Q: The target is TsaE, a tRNA threonylcarbamoyladenosine biosynthesis protein from Methylacidiphilum: MNSEVSIISRSPKETIEFGKSLVQDARGGEVFALIGELGAGKTQIVKGAAIALGIEAEVTSPTFNIVHCYEAKNKTLYHIDLYRIEKLEGSLRLYIEEILHSKEICFIEWPGSIEQLLPPWTQYWQISIISENERKIIRLR

The starting design, and first reference, is a 91-residue minibinder: PTEEEKEIAFRKVFRLVFAIVNEKALELFQAVYDANGGKSKLSQKQKDDFRQEVADIVYAKVKEHGVEGLDKMLRTIMEFVEELFDLFESQ

Here is the predicted structure of the unmutated complex.
């Protein structure tokens, strides 16, 4: 019924270009849940989105904290990485809930522990390693 | 203002404080990690100093924006600080 969106990326540059395309027409409030194994390119997608939004700070994988907030003139991008989190509780959960209601653009890596918190309009994207240089990127929902 | 308007204003300040505290915690953690030869360990003094800095931030933002709920915000933000310490030290 619906067209399946499926893309083959042949380099980190192409994965970054995909990330740019995700937010090309973003109006705010979009939530992107990124699913894929370590090294698949989830953070490269976020980097691409940041570039398209005019964010000059470099997007990297979080080292110590779960949430990174990036700002340009009139745009805010949240990057949430839940790799280390099995169960989201306490005030960190409250912070993430506030982010999800903020009407800002949000990318979530490793979304499993918070799927029940995600808004119904969340886009789920899967990034799979095909080979050393190739990734398959598909929209799951 | 209505109760709904007060809640909206409170949540906006709350989100601002979370973001400021998260960013400052990252700065502290990076500095400590680098100074400790790559160990994720905070001294009691480092924790206490940061707790005081955060309390000052909460007070200043509540006052600046004229919102109610200082006690609620302070308790929630301090719990967040403790969670950030735990995440850092569990590296």
């Amino acid at each position: 019924m619906n067209s399946e969106v499926s893309i083959i990326s042949r380099s980190p540059k192409e994965t970054i270009e995909f990330g740019k395309s995700l937010v090309q027409d973003a109006r705010g409030g979009e939530v992107f849940a990124l699913i894929g194994e370590l090294g698949a390119g989830k953070t490269q997608i976020v980097k691409g989105a940041a570039i398209a939004l005019g964010i000059e700070a470099e997007v990297t994988s979080p080292t110590f904290n779960i949430v990174h907030c990036y700002e340009a003139k009139n745009k805010t991008l949240y990057h949430i990485d839940l790799y280390r989190i099995e169960k989201l509780e306490g005030s960190l959960r409250l912070y993430i809930e506030e982010i999800l209601h903020s009407k800002e653009i949000c990318f979530i890596e490793w979304p499993g522990s918070i799927e029940q918190l995600l808004p119904p309009w969340t886009q789920y994207w899967q990034i799979s390693i095909i080979s050393e240089n190739e990734r398959k990127i598909i929209r799951l929902r | 203002p209505t109760e709904e308007e007060k809640e909206i204003a409170f949540r906006k300040v709350f989100r601002l404080v979370f973001a400021i505290v998260n960013e400052k915690a990252l700065e502290l953690f990076q500095a400590v990690y680098d100074a400790n030869g790559g160990k994720s360990k905070l001294s009691q003094k480092q924790k206490d100093d940061f707790r005081q800095e955060v309390a000052d931030i909460v007070y200043a933002k509540v006052k600046e924006h004229g919102v109610e709920g200082l006690d609620k915000m302070l308790r929630t933000i301090m719990e967040f600080v403790e969670e950030l310490f735990d995440l850092f030290e569990s590296q």

Where do they meet?

A: Binder helices 1 and 3 lie across a target loop containing F64 and N65 and a target helix bearing S91, L92, Y95 and E98. Binder L26, F29, Q30, Y33 and F88 surround F64, while binder F18 and F80 rest against Y95. Every structure and change in binding described here is computed, with none measured.

Q: What does R15D+E83H do?

A: It is predicted to be strongly deleterious. In the reference, binder R15 forms a salt bridge with target E98, and binder E83 hydrogen-bonds to the backbone of target S91 and L92. The variant cannot be placed reliably, so its contacts are unknown. Repulsion from E98 and loss of the backbone bonds are both plausible causes.

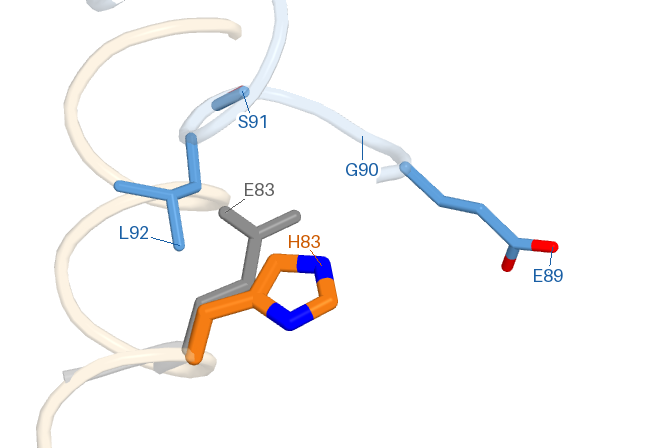
E83H, overlaid on the reference pose near target E89, G90, S91 and L92, with the old side chain gray, the new one orange and target residues blue. Each close-up shows one of several predicted models, with close polar atoms joined by dashes; the discussion ignores those that don't recur across predictions.

Q: And L26Y+Q30M+F80S+E83Q?

A: Predicted affinity falls sharply. Binder F80 touches target S91, L92 and Y95, whereas serine reaches only S91. Y26 loses target F64, although M30 still touches it and Q83 retains the backbone bonds. Hydrogen bonds from binder N22, L87 and Q91 also disappear. Removing the large ring at 80 probably contributes, but the mutations cannot be separated.

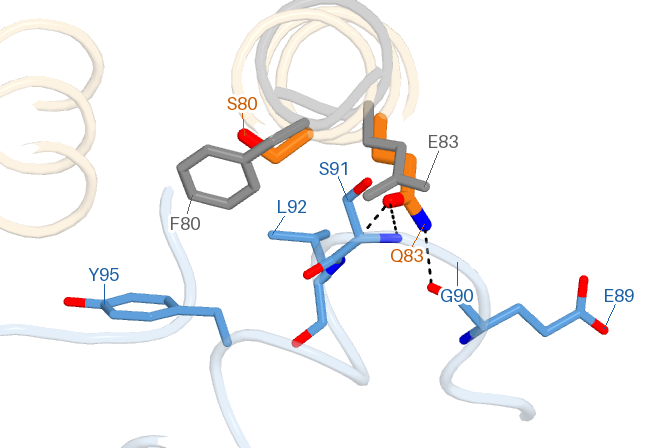
E83Q and F80S beside target E89, G90, S91, L92 and Y95.

Q: How does L26E+E79D fare?

A: The modelled interaction gets stronger, and this variant becomes the reference. Binder L26 lies against target F64, N65 and H68; glutamate keeps the F64 contact and adds a hydrogen bond to the N65 backbone. The shorter D79 gives up a hydrogen bond to target S91, and binder Q91 loses one to target T63. The new backbone bond may outweigh those losses.

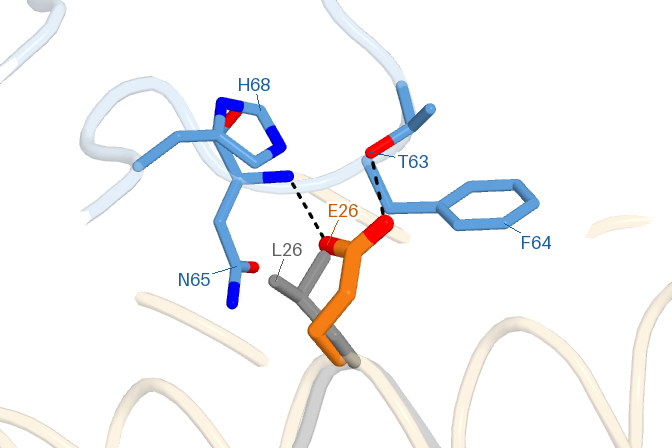
L26E with target T63, F64, N65 and H68.

Q: What about E83N?

A: Predicted affinity falls. Asparagine hydrogen-bonds to target S91 and touches L92, but lacks glutamate's bonds to their backbone. A new bond from binder D79 to S91 does not make up the difference. Backbone NH groups near the start of a helix often welcome a carboxylate, which may explain the preference.

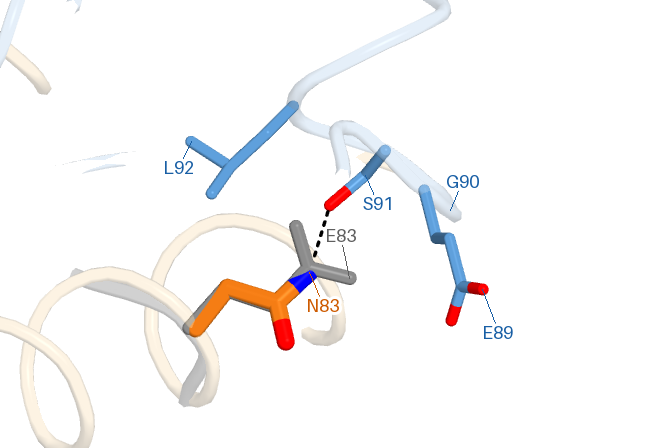
E83N near target E89, G90, S91 and L92.

Q: What happens with D79E?

A: It is predicted to be neutral, so the reference keeps D79. Glutamate recovers its hydrogen bond and packing with target S91, to no evident advantage. Because this variant differs from the start only by L26E, it points to that mutation as the source of the earlier gain.

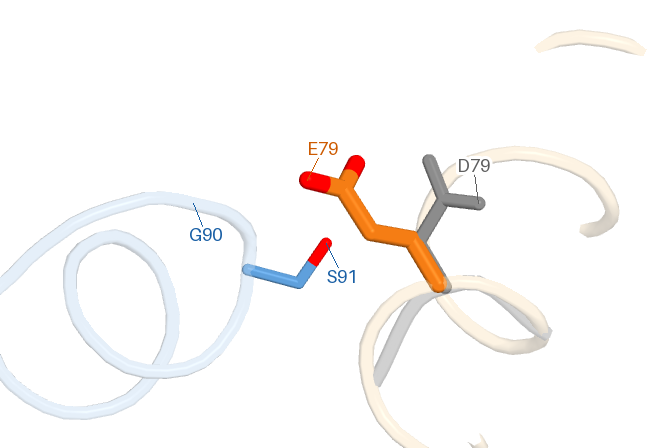
D79E beside target G90 and S91.

Q: And T76I?

A: Predicted affinity is essentially unchanged, and T76 stays. Both residues hydrogen-bond to target S91 through their own backbone, an interaction that does not require threonine's hydroxyl.

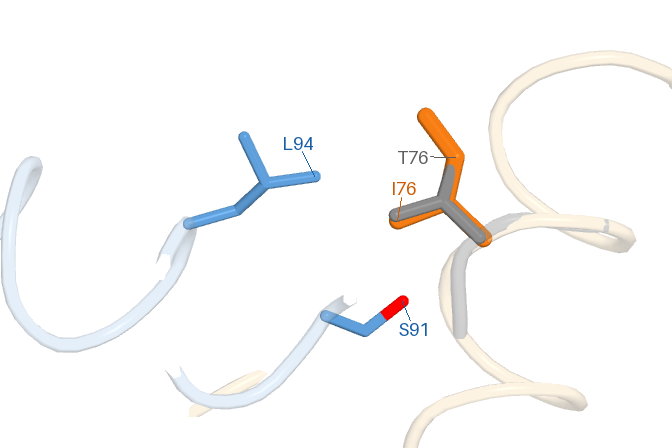
T76I with target S91 and L94.

Q: What comes of E26L+F80H?

A: The modelled interaction gets much weaker, and no dependable arrangement of the complex emerges. Leucine cannot make E26's bond to the target N65 backbone, and histidine is smaller and more polar than the phenylalanine lying against target L92 and Y95. Since the starting design accommodates L26, F80H is the likelier cause of so large a drop, though it is not isolated.

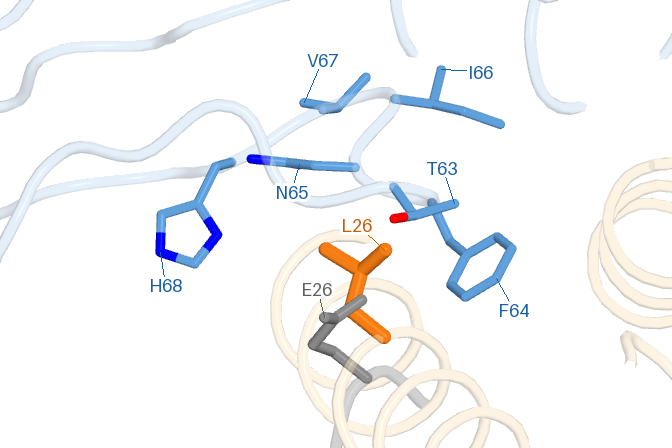
E26L alongside target residues T63 through H68.

Q: How about A19W+Q91I?

A: This pair is predicted to be highly deleterious. Binder A19 only grazes target Y95, and binder Q91 makes marginal contact with target T63, F64 and R84. The variant has no trustworthy placement from which to read new contacts. Tryptophan might crowd the interface, but that is conjecture.

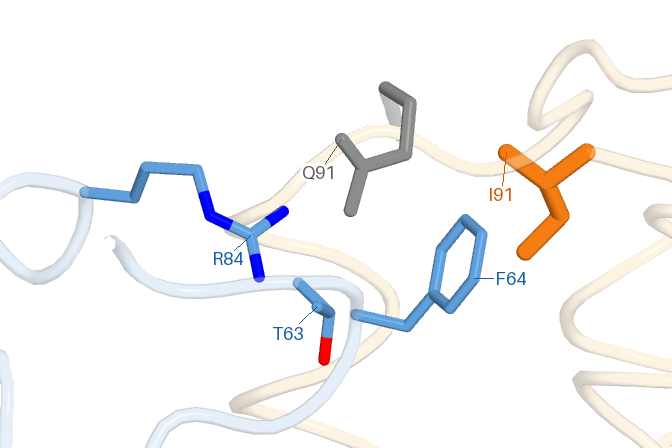
Q91I, overlaid on the reference pose, with target T63, F64 and R84.

Q: What does E26F give?

A: It gives a weaker modelled interaction. The ring sits against target F64 and N65 but cannot hydrogen-bond to the N65 backbone. Binder N22 also loses its backbone bond to N65, and binder F29 its packing there. Hydrophobic contact seems a poor substitute for polar recognition of this loop.

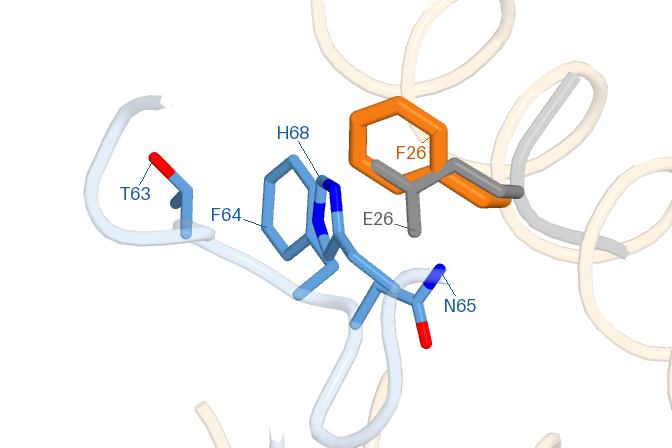
E26F near target T63, F64, N65 and H68.

Q: And R11K+Y33I+S90W+Q91Y?

A: Predicted affinity falls steeply. K11 touches target E98 without arginine's salt bridge. I33 still meets target F64, W90 hardly reaches target R84, and Y91 gains packing against both. Meanwhile, binder E26 switches its hydrogen bond from the target N65 backbone to H68. The lost polar contacts may matter more than the added aromatic surface, but no single mutation can be blamed.

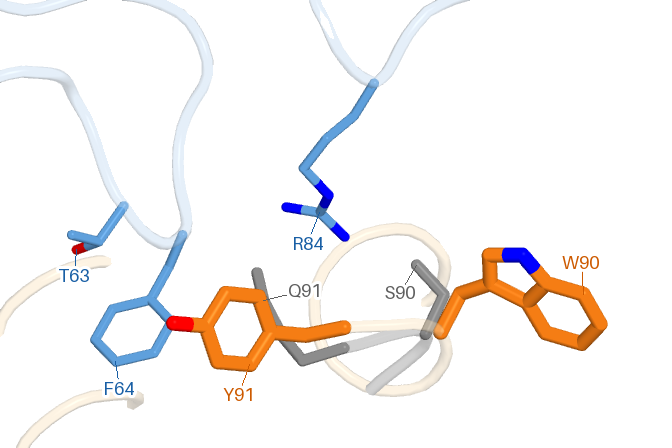
Q91Y and S90W with target T63, F64 and R84.

Q: How does E26S+F29M compare?

A: It is predicted to be deleterious. S26 touches target N65 but loses glutamate's backbone bond and F64 contact. M29 keeps F64 while letting go of N65, and binder N22's backbone bond to N65 goes too. Together, the mutations appear to loosen the hold on this loop.

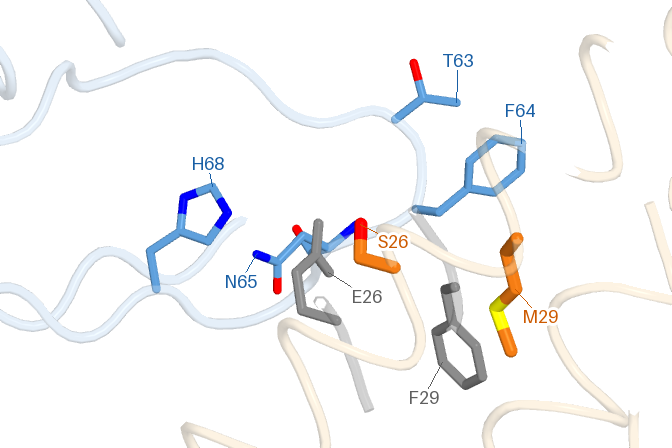
E26S and F29M beside target T63, F64, N65 and H68.

Q: What about E83S?

A: The modelled interaction weakens. Serine touches target L92 but loses the packing against G90 and S91 and the bonds to the S91 and L92 backbone. As with asparagine, a shorter, neutral side chain seems unable to replace glutamate, whether for want of reach, charge or both.

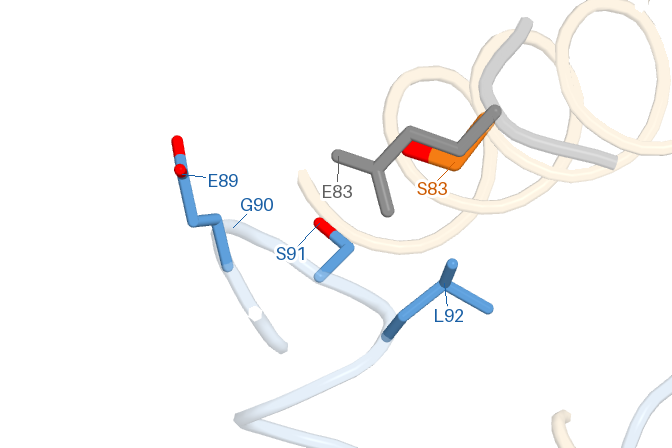
E83S with target E89, G90, S91 and L92.

Q: And F18I?

A: Predicted affinity falls. Both side chains lie against target Y95, so the contacts alone do not explain it. A flat aromatic ring may fit tyrosine better than a branched side chain does.

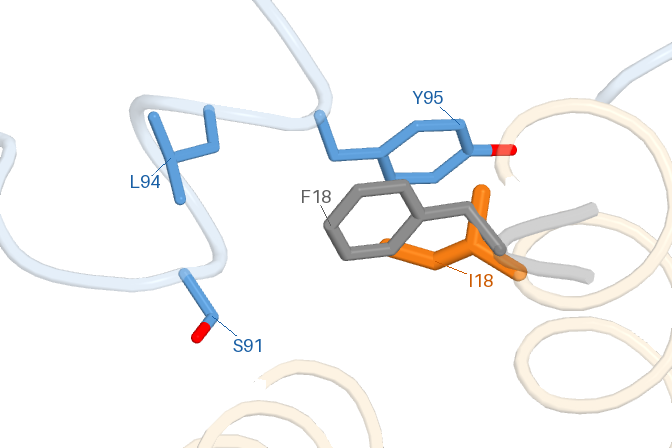
F18I near target S91, L94 and Y95.

Q: What is the effect of F29I+Q30V+Y33M+F88Y?

A: The combination is predicted to be deleterious. All four original residues touch target F64; afterward I29 and Y88 still do, but V30 and M33 have no consistent partner. Position 29 also loses target N65, and binder E26 trades its N65 backbone bond for one to target H68. A less complete enclosure of F64 is one reasonable explanation.

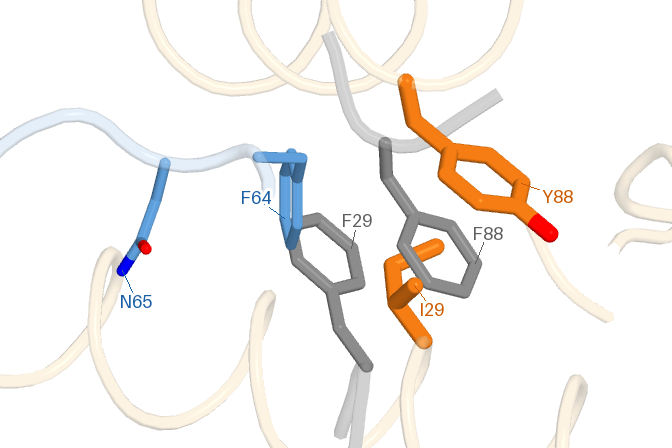
F29I and F88Y with target F64 and N65.

Q: How does L87F+Q91D turn out?

A: The modelled interaction gets far weaker. F87 keeps the backbone hydrogen bond to target R84 and packs against target I66, I85 and L92. D91 settles against R84, which glutamine only brushes. These contacts do not account for the drop, and they show that a design can touch more of the target yet fare worse.

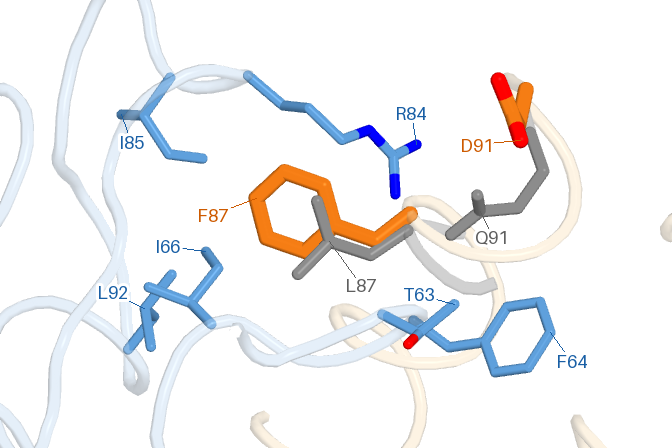
L87F and Q91D among target T63, F64, I66, R84, I85 and L92.

Q: What does E26M do?

A: Predicted affinity falls. Methionine contacts target F64 and N65 without glutamate's backbone bond. As with E26F, binder N22 loses its backbone bond to N65 and binder F29 its packing there. Methionine is long and flexible too, so glutamate's carboxylate looks like the important difference.

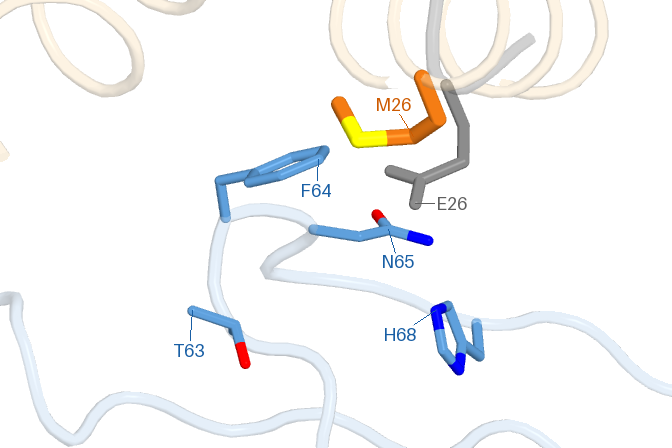
E26M beside target T63, F64, N65 and H68.

Q: And R15L+A35S+T76I+D79R?

A: This variant is predicted to be beneficial, and all four mutations enter the reference. L15 gives up the salt bridge to target E98 and lies against Y95, E98 and I99. I76 keeps its backbone bond to target S91 and adds packing with L94, R79 rests on S91, and S35 makes no lasting contact. Better nonpolar coverage of the target helix is a plausible cause. The credit cannot be assigned, however, and T76I alone is predicted to be neutral.

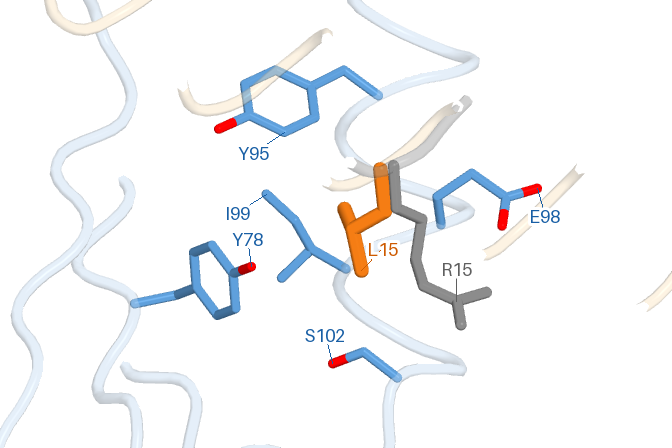
R15L with target Y78, Y95, E98, I99 and S102.

Q: What happens with E26D+F80I?

A: There is a large fall in predicted affinity. D26 hydrogen-bonds to target H68 instead of N65 and no longer touches F64. I80 keeps target S91 but loses L92 and Y95, while binder I76 loses S91 and L94. New contacts from binder A19, L84 and Q91 do not compensate. Keeping the charge at 26 and hydrophobicity at 80 is apparently insufficient when both side chains shrink.

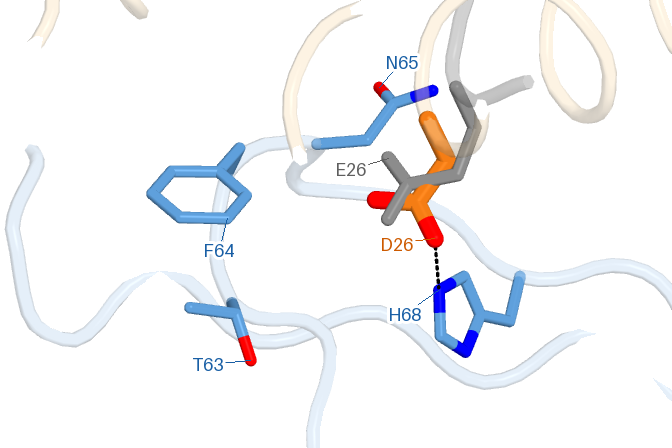
E26D near target T63, F64, N65 and H68.

Q: How about A19D?

A: Predicted affinity rises, making this variant the reference. Where alanine scarcely reaches target Y95, aspartate hydrogen-bonds to target Y78 and Y95 and packs against Y78. Tyrosine hydroxyls are good donors to a carboxylate, so the short acid probably takes up polar partners that alanine leaves unused.

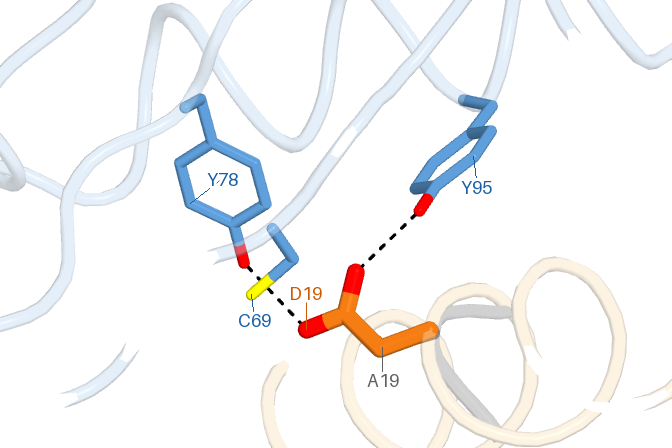
A19D with target C69, Y78 and Y95.

Q: Which design is best overall?

A: It is the one carrying R15L+A19D+L26E+A35S+T76I+E79R relative to the start, with a far stronger modelled interaction and a confidently predicted interface: PTEEEKEIAFRKVFLLVFDIVNEKAEELFQAVYDSNGGKSKLSQKQKDDFRQEVADIVYAKVKEHGVEGLDKMLRIIMRFVEELFDLFESQ

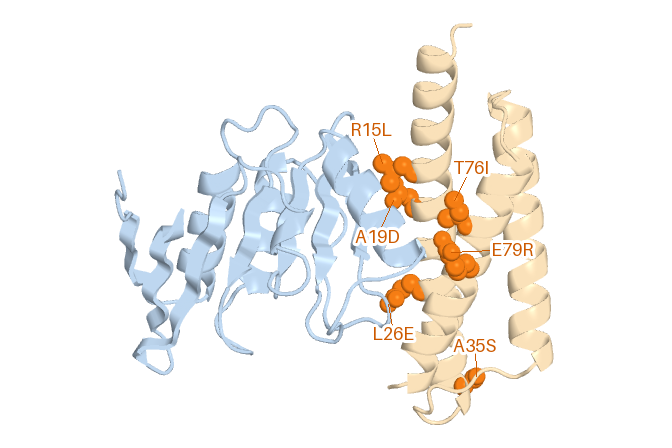
The whole final complex, with the target pale blue, the binder pale orange and side chains that differ from the start as orange spheres.

Q: What does this target want from a binder?

A: The predictions favor well-placed carboxylates amid aromatic packing. Binder E26 bonds to the target backbone at F64 and N65, E83 to the backbone at S91 and L92, and D19 to target Y78 and Y95. Binder N22 adds hydrogen bonds to target N65 and V67.

They also favor keeping binder F18 and F80 against target Y95, and binder F29, Q30, Y33 and F88 around target F64. Of these, only F18 is varied alone. Support for R11's salt bridge and for nonpolar L15 and I76 along the target helix likewise comes from combinations, while position 79 appears tolerant.

The predictions argue against hydrophobic replacements at 26, short neutral residues at 83 and isoleucine at 18. Combinations that shrink F80 or put bulky rings at 19, 87 or the binder's C-terminal end also fare poorly, in some cases despite added contacts.